Q: What is the target, and where is its site?

A: It is the outer-membrane lipoprotein LolB from Candidatus Accumulibacter, possibly just one domain. The site spans arginine-rich strands, with acidic and hydrophobic residues among them, and adjoining loops.

Q: The target sequence is: MFLVALTLAACSTRPPLQQPSPAALQRDQLQDFVLVGRFTLRDAARSYAGRIEWHHQGERDALLLSSPLGQGIAEITGDGSGARLRSSDGGERTAASSDELLQDVLGYPIGLGRLLAWLRGSNAEGSRLERDALGRPLRLRHEDWRVDYEYDTDAPQALADRLFVEREGGFVLRLRIEEWRLPSATNAAP

The starting binder, a nanobody, is: QVQLVESGGGLVQAGGSLRLSCAASGSTSSIGLMGWYRQAPGKQRDFLAVITRVGSTFYADSVKGRFTISRDNAKNTAYLQMNSLKVEDTAVYYCAAEDKFSDGVDYWGQGTQVTVSS

Modelled complex:
């Protein structure tokens, strides 16, 4: 049952990596990140597609939205005291929160707070979270929202690679996360 | 690994009604949306309606108010109730399914003919 069985059955028993990948990061430590991905939105009248790059650090958010071809459309920056939108045509707006600006840009009722809670699999009051066999978020229901999760790896701490979001009343979002970037271990001590 | 089988097509008089059914089998837990399309001879396949697992529906403008999509998740079956049928509704009607995590239609049924006579 030694190396012969391993070479015949699967490569999963070989040490495939020298270092842990960012996808293996523990979910309860997801505070600071860069997320790069693609999304599609569908409502009663149309489909819409785009790209997102989201830098989240503490209360600060920096969000770049672009067309499917990669042309920048809008940049939202914000912190706990306010937010600013800069559009590709040179326009600027401010608002009390980056949530408000994101909802305005997308034209849908999705703020950064709700998206972050989904990415963490957080149990907000009134939500129900179902977990897979590895303890990872599998399905989440909150109010009129339902979120399904899919993962490319079999690690208990893996971050989601795909979200399928449905809302009662005619809304579907697919988010495909192409890359997670996490900060290096550094001088950050409790 | 999903198979879709339509039924309920046939000949109907203008102004009449038909109900189409689409039964899904195989790896049906992967299905996010089920829907209906149609194709008349010499034309492109047209979107008609889709329904999500939570019952949200989307319709083409051309059929709003006349067609109703519904879904029985326990039976893995979608339905298209077609009322006030017109000769222009004559086409092959296709069931479609979209996987949760991919964009666009992943599975098609074989189609069922609907013919509306005046």
């Amino acid at each position: 049952m030694f190396l012969v069985a391993l070479t015949l059955a699967a490569c999963s028993t070989r040490p495939p990596l020298q270092q842990p990948s960012p996808a293996a990061l523990q979910r309860d430590q997801l505070q600071d990140f860069v997320l790069v991905g693609r999304f599609t939105l569908r409502d009663a009248a149309r489909s819409y597609a785009g790209r997102i790059e989201w830098h989240h650090q503490g209360e600060r958010d920096a969000l770049l939205l672009s067309s499917p071809l990669g042309q920048g459309i809008a940049e939202i920056t914000g912190d706990g005291s306010g937010a600013r939108l800069r559009s590709s045509d040179g326009g600027e707006r401010t608002a009390a929160s980056s949530d408000e600006l994101l909802q305005d840009v997308l034209g849908y009722p999705i703020g950064l707070g709700r998206l972050l809670a989904w990415l963490r699999g957080s149990n907000a009051e009134g939500s129900r979270l179902e977990r897979d066999a590895l303890g990872r978020p599998l399905r989440l229901r909150h109010e009129d929202w339902r979120v399904d999760y899919e993962y490319d790896t079999d690690a208990p701490q893996a971050l989601a690679d795909r979200l399928f979001v449905e809302r009662e009343g005619g809304f579907v979002l697919r988010l495909r996360i192409e890359e997670w970037r996490l900060p290096s271990a550094t001088n950050a001590a409790p | 690994q999903v198979q879709l089988v339509e039924s309920g097509g046939g000949l109907v008089q203008a102004g009449g009604s038909l109900r189409l059914s689409c039964a899904a089998s195989g790896s049906t837990s992967s299905i996010g949306l089920m829907g209906w399309y149609r194709q008349a001879p010499g034309k492109q396949r047209d979107f008609l309606a889709v329904i999500t697992r939570v019952g949200s529906t989307f319709y083409a403008d051309s059929v709003k108010g006349r067609f109703t999509i519904s879904r029985d998740n326990a039976k893995n079956t979608a339905y298209l109730q077609m009322n006030s049928l017109k000769v222009e509704d004559t086409a092959v009607y296709y069931c479609a399914a979209e996987d949760k995590f991919s964009d666009g239609v992943d599975y098609w049924g074989q189609g069922t003919q609907v013919t509306v006579s005046s």

How should I read what follows?

A: All structures and binding outcomes here are predicted, not measured. Numbering is sequential along each chain, with no antibody scheme. Each candidate mutates the incumbent, the best binder so far, and is compared with it.

Q: Does Ser56 to Arg, in CDR2, make the binder less effective?

A: Yes, it is predicted to be far less effective. Serine hydrogen-bonds to the target backbone at Arg167, Gly169 and Gly170, whereas the arginine candidate has no reliable placement. A long side chain probably cannot nestle against this turn.

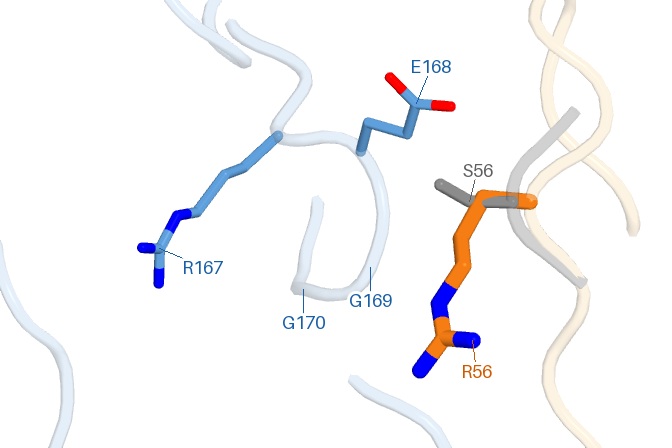
Ser56 to Arg beside target Arg167 to Gly170, with the old side chain gray, the new one orange and target residues blue. The close-ups each come from a single predicted structure, whose polar contacts are dashed; only those that persist from model to model count as bonds in the text.

Q: Would you expect Arg53 to Ala, in CDR2, to destabilise the complex?

A: No, it is predicted to be stabilised, and this becomes the incumbent. Arginine forms salt bridges with target Asp148 and Glu166 and rests on Phe164, but lies near the like-charged Arg146. Alanine only grazes Arg146 and Glu166, while binder Thr52 gains a hydrogen bond to Glu166. Relief from repulsion or crowding may outweigh the lost bridges, although binder Lys100 now sits near Arg146.

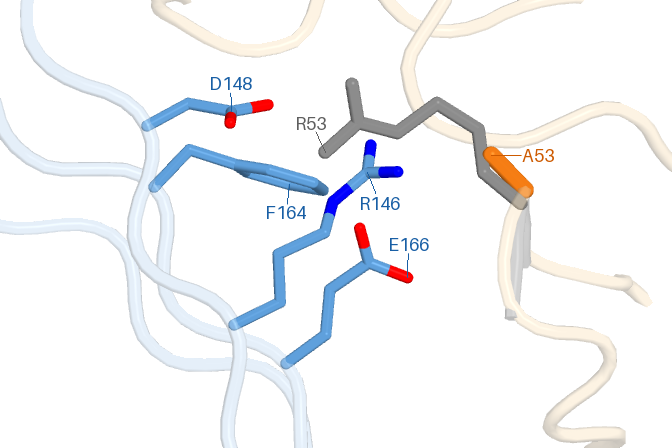
Arg53 to Ala, with target Arg146, Asp148, Phe164 and Glu166.

Q: Is Val50 to Ile with Phe58 to Lys, both in CDR2, deleterious?

A: Yes, severely so in the prediction, with no dependable docking. Valine only brushes target Arg42, while phenylalanine lies against Arg42, Asp43, Ala44, Gly170 and Val172. Trading that ring for a positive charge near Arg42 could be costly, but the two mutations cannot be separated.

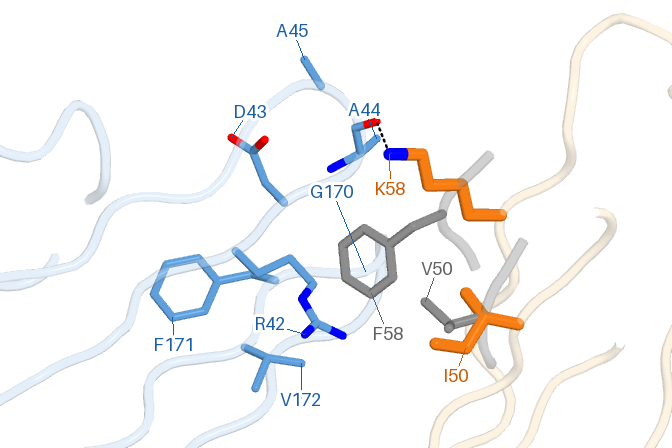
Phe58 to Lys and Val50 to Ile, with target Arg42 to Ala45 and Gly170 to Val172.

Q: Would Phe58 to Ser, with Phe101 to Trp in CDR3, make the binder better?

A: Probably not; it looks far worse, and its modelled position is uncertain. Binder Phe101 covers target Asp148 to Glu150 and Arg162 to Phe164. Tryptophan may be too large there, or serine too small to replace the packing of Phe58.

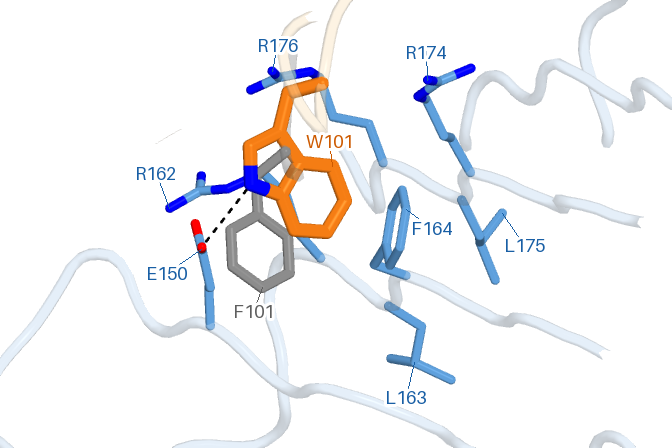
Phe101 to Trp, with target Glu150, Arg162 to Phe164 and Arg174 to Arg176.

Q: Does Val54 to Ile, in CDR2, make this binder stickier?

A: Yes, it is predicted to be stickier, and takes over as incumbent. Valine meets target Arg146 and Glu166; isoleucine keeps both and reaches Arg167 and Glu168. Even charged residues offer hydrocarbon stems, which the extra carbon plausibly covers better.

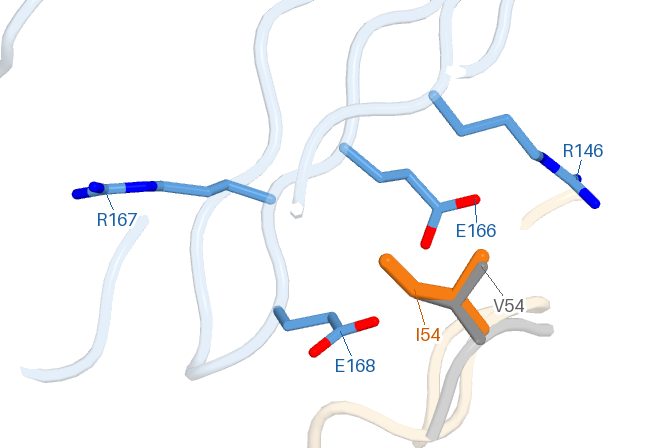
Val54 to Ile, with target Arg146, Glu166, Arg167 and Glu168.

Q: Summarise the binding consequence of Lys100 to Val, in CDR3.

A: Greatly reduced predicted binding, with no trustworthy pose. Despite nearby target Arg139 and Arg146, lysine forms a salt bridge with Asp148, packs against it and Phe164, and bonds through its backbone to Arg174. Short, branched valine presumably lacks both the reach and the charge.

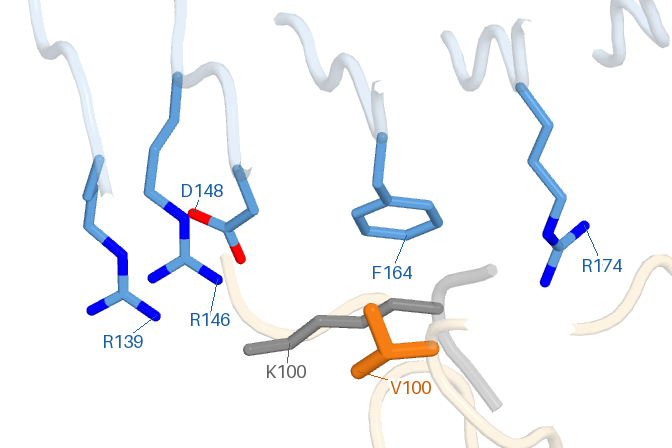
Lys100 to Val, laid onto the earlier design's pose, with target Arg139, Arg146, Asp148, Phe164 and Arg174.

Q: Does Ala53 to Arg with Phe58 to Ser render the binder less effective?

A: Yes, far less, according to a prediction that cannot place it reliably. This restores the previously disfavoured arginine near target Arg146 and removes the ring lying on Asp43, Ala44 and Gly170. Both may contribute.

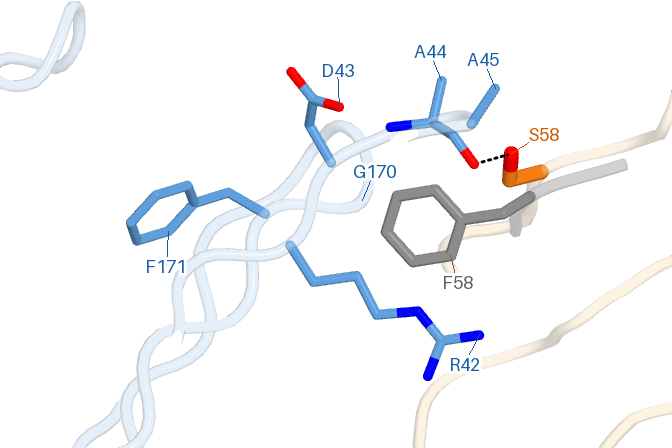
Phe58 to Ser, with target Arg42 to Ala45, Gly170 and Phe171.

Q: Would you expect Gly32 to Ala, in CDR1, to destabilise the complex?

A: Yes, the predicted destabilisation is large. Glycine skims target Phe164, and alanine packs against it. Binder Asp103 swaps its hydrogen bond to target Thr40 for a salt bridge with Arg38, and binder Lys100 is no longer near target Arg146. These contacts do not explain the drop; perhaps the loop needs glycine's small size or backbone freedom.

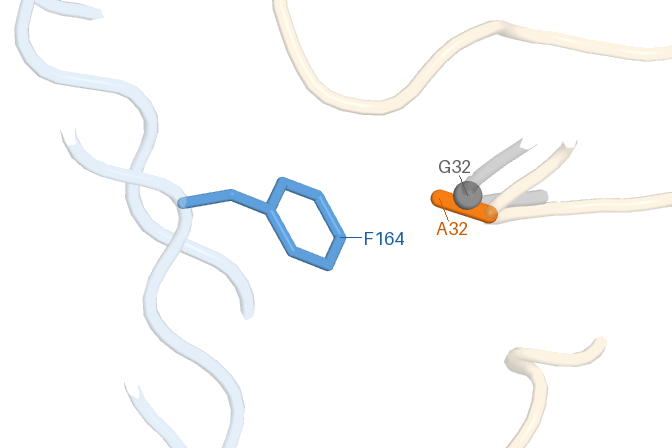
Gly32 to Ala, with target Phe164.

Q: Is Ser102 to Gly, in CDR3, deleterious?

A: No, it is predicted to be about neutral, so the incumbent stays. Serine's backbone hydrogen bond to target Arg174 fades to a light touch, and binder Asp103 loses its bond to target Thr40. Neither seems essential here.

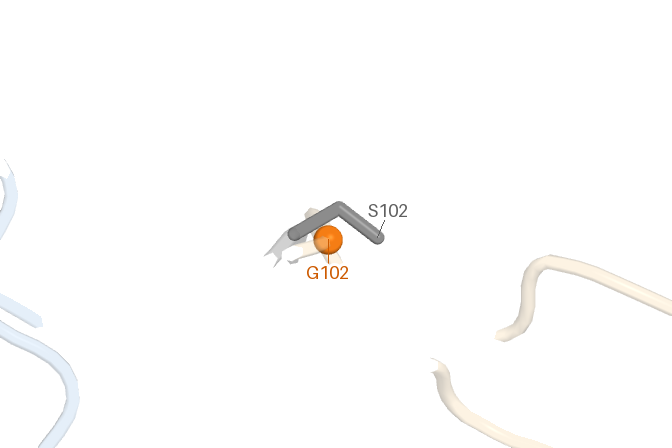
Ser102 to Gly, with no target residue close enough to be drawn.

Q: Would Ser30 to Arg, in CDR1, with Ser102 to Asn make the binder better?

A: Probably, yes; the prediction improves, and both mutations enter the incumbent. Ser30 has no persistent contact, whereas arginine forms a salt bridge with target Glu150. Asparagine keeps the backbone bond to target Arg174 and adds a hydrogen bond to Arg176. Binder Asp103 gains packing on target Thr40, while binder Ser56 loses its bond to target Arg167. Either mutation, or both, could supply the gain.

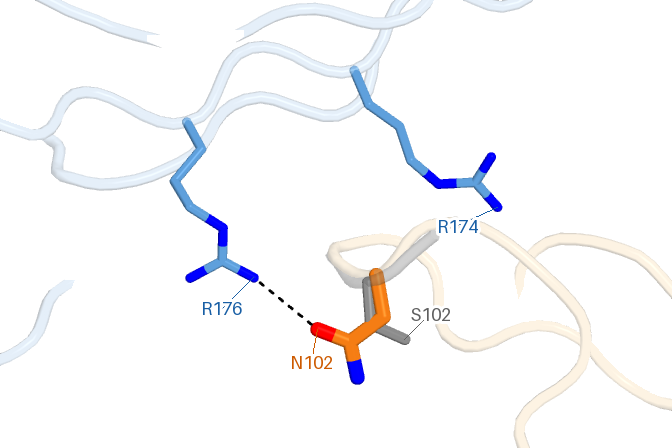
Ser102 to Asn, with target Arg174 and Arg176.

Q: Does Phe58 to Tyr make this binder stickier?

A: No, it is predicted to be much less sticky. Tyrosine retains packing on target Ala44 and Gly170 and adds hydrogen bonds to the Gly169 and Gly170 backbone, but leaves Asp43. Binder Thr52 loses its bond to target Glu166, while binder Ala53 and Ser56 gain bonds to Glu166 and Gly169, respectively. The hydroxyl may shift CDR2 unfavourably, though the contacts hardly account for so large a loss.

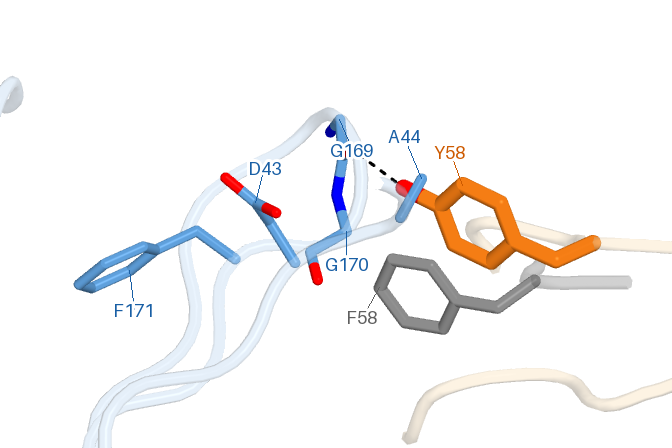
Phe58 to Tyr, with target Asp43, Ala44 and Gly169 to Phe171.

Q: Summarise the binding consequence of Lys100 to Met.

A: Reduced predicted binding. Methionine preserves the packing on target Asp148 and Phe164 and the backbone bond to Arg174, but loses the salt bridge. Taken with valine's larger drop, this suggests that length and charge both help, the attraction to Asp148 outweighing repulsion from nearby arginines.

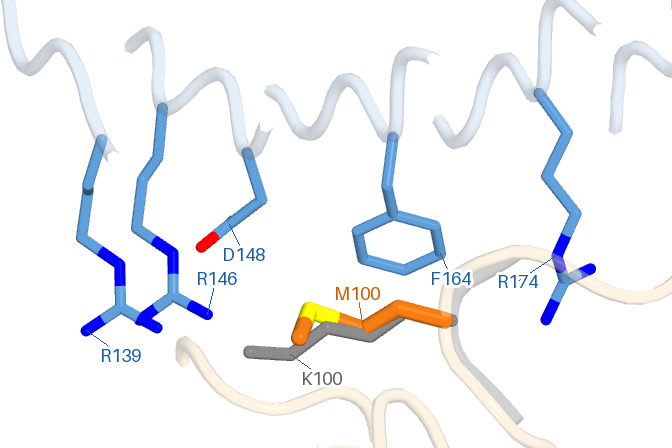
Lys100 to Met, with target Arg139, Arg146, Asp148, Phe164 and Arg174.

Q: Does Arg30 to Phe render the binder less effective?

A: Yes, it is computed to be less effective. The salt bridge with target Glu150 gives way to a glancing contact, suggesting that this spot rewards positive charge over hydrophobic bulk.

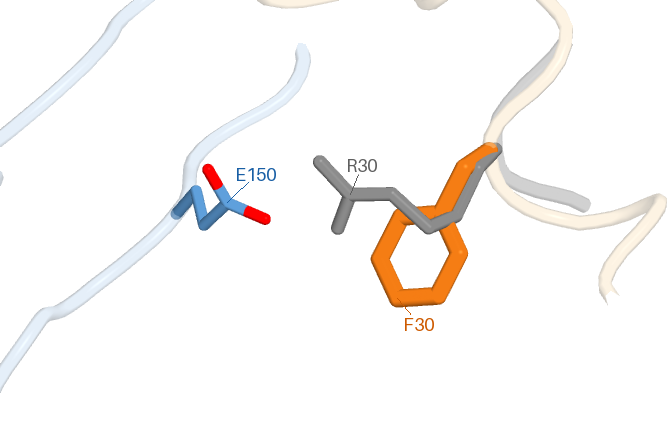
Arg30 to Phe, with target Glu150.

Q: Would you expect Glu98 to Tyr, in CDR3, to destabilise the complex?

A: Yes, strongly, and the prediction yields no convincing arrangement. Glutamate pairs with target Arg42 and Arg174, a job that a bulky, neutral ring is unlikely to take over.

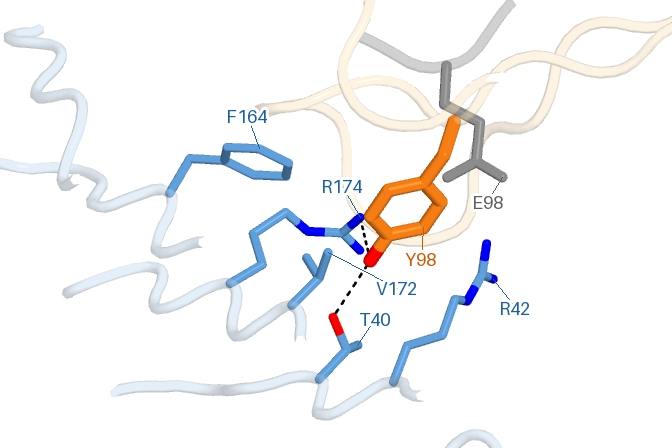
Glu98 to Tyr, with target Thr40, Arg42, Phe164, Val172 and Arg174.

Q: Is Arg30 to Ser with Gly32 to Phe deleterious?

A: Yes, highly deleterious in the prediction, with no secure placement. Serine gives up the bridge to target Glu150, and phenylalanine adds bulk beside Phe164. Earlier incumbents tolerate Ser30, while even Ala32 fares badly, so the ring is the likelier cause, though it is not tested alone.

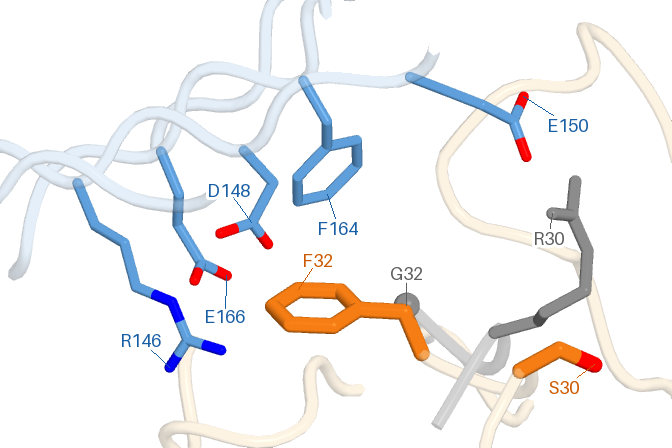
Gly32 to Phe and Arg30 to Ser, with target Arg146, Asp148, Glu150, Phe164 and Glu166.

Q: Which design is best overall?

A: The one carrying Ser30 to Arg, Arg53 to Ala, Val54 to Ile and Ser102 to Asn, predicted to be far better than the start, with a confidently modelled interface.

Its sequence is: QVQLVESGGGLVQAGGSLRLSCAASGSTSRIGLMGWYRQAPGKQRDFLAVITAIGSTFYADSVKGRFTISRDNAKNTAYLQMNSLKVEDTAVYYCAAEDKFNDGVDYWGQGTQVTVSS

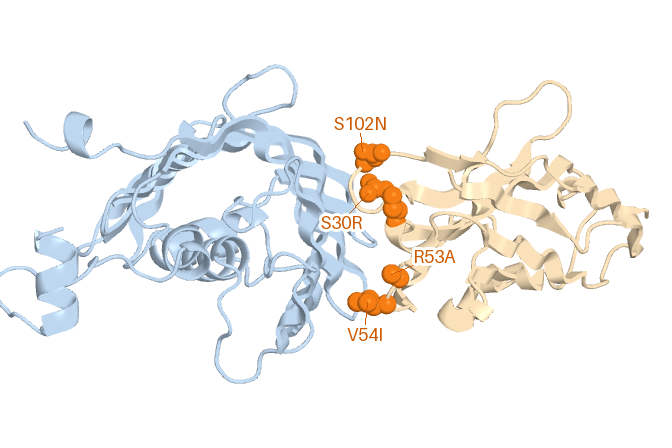
The final complex, target pale blue and binder pale orange, with side chains that differ from the start as orange spheres.

Q: What does this target want from a binder?

A: The predictions favour matched charges around a hydrophobic patch. On the binder, Glu98 pairs with target Arg42 and Arg174, Lys100 with Asp148, and Arg30 with Glu150. Binder Leu33, Lys100 and Phe101 cover target Phe164, although Leu33 is never varied and Phe101 never alone.

In CDR2, they favour small Ala53, hydrophobic Ile54, compact Ser56 against the target's turn, and an unmodified Phe58 ring. Binder position 102 looks more forgiving, with asparagine reaching target Arg176.

They disfavour enlarging binder Gly32, placing arginine at 53 or 56, neutralising 30, 98 or 100, and adding even a hydroxyl to Phe58. Extra contacts alone do not ensure better predicted binding.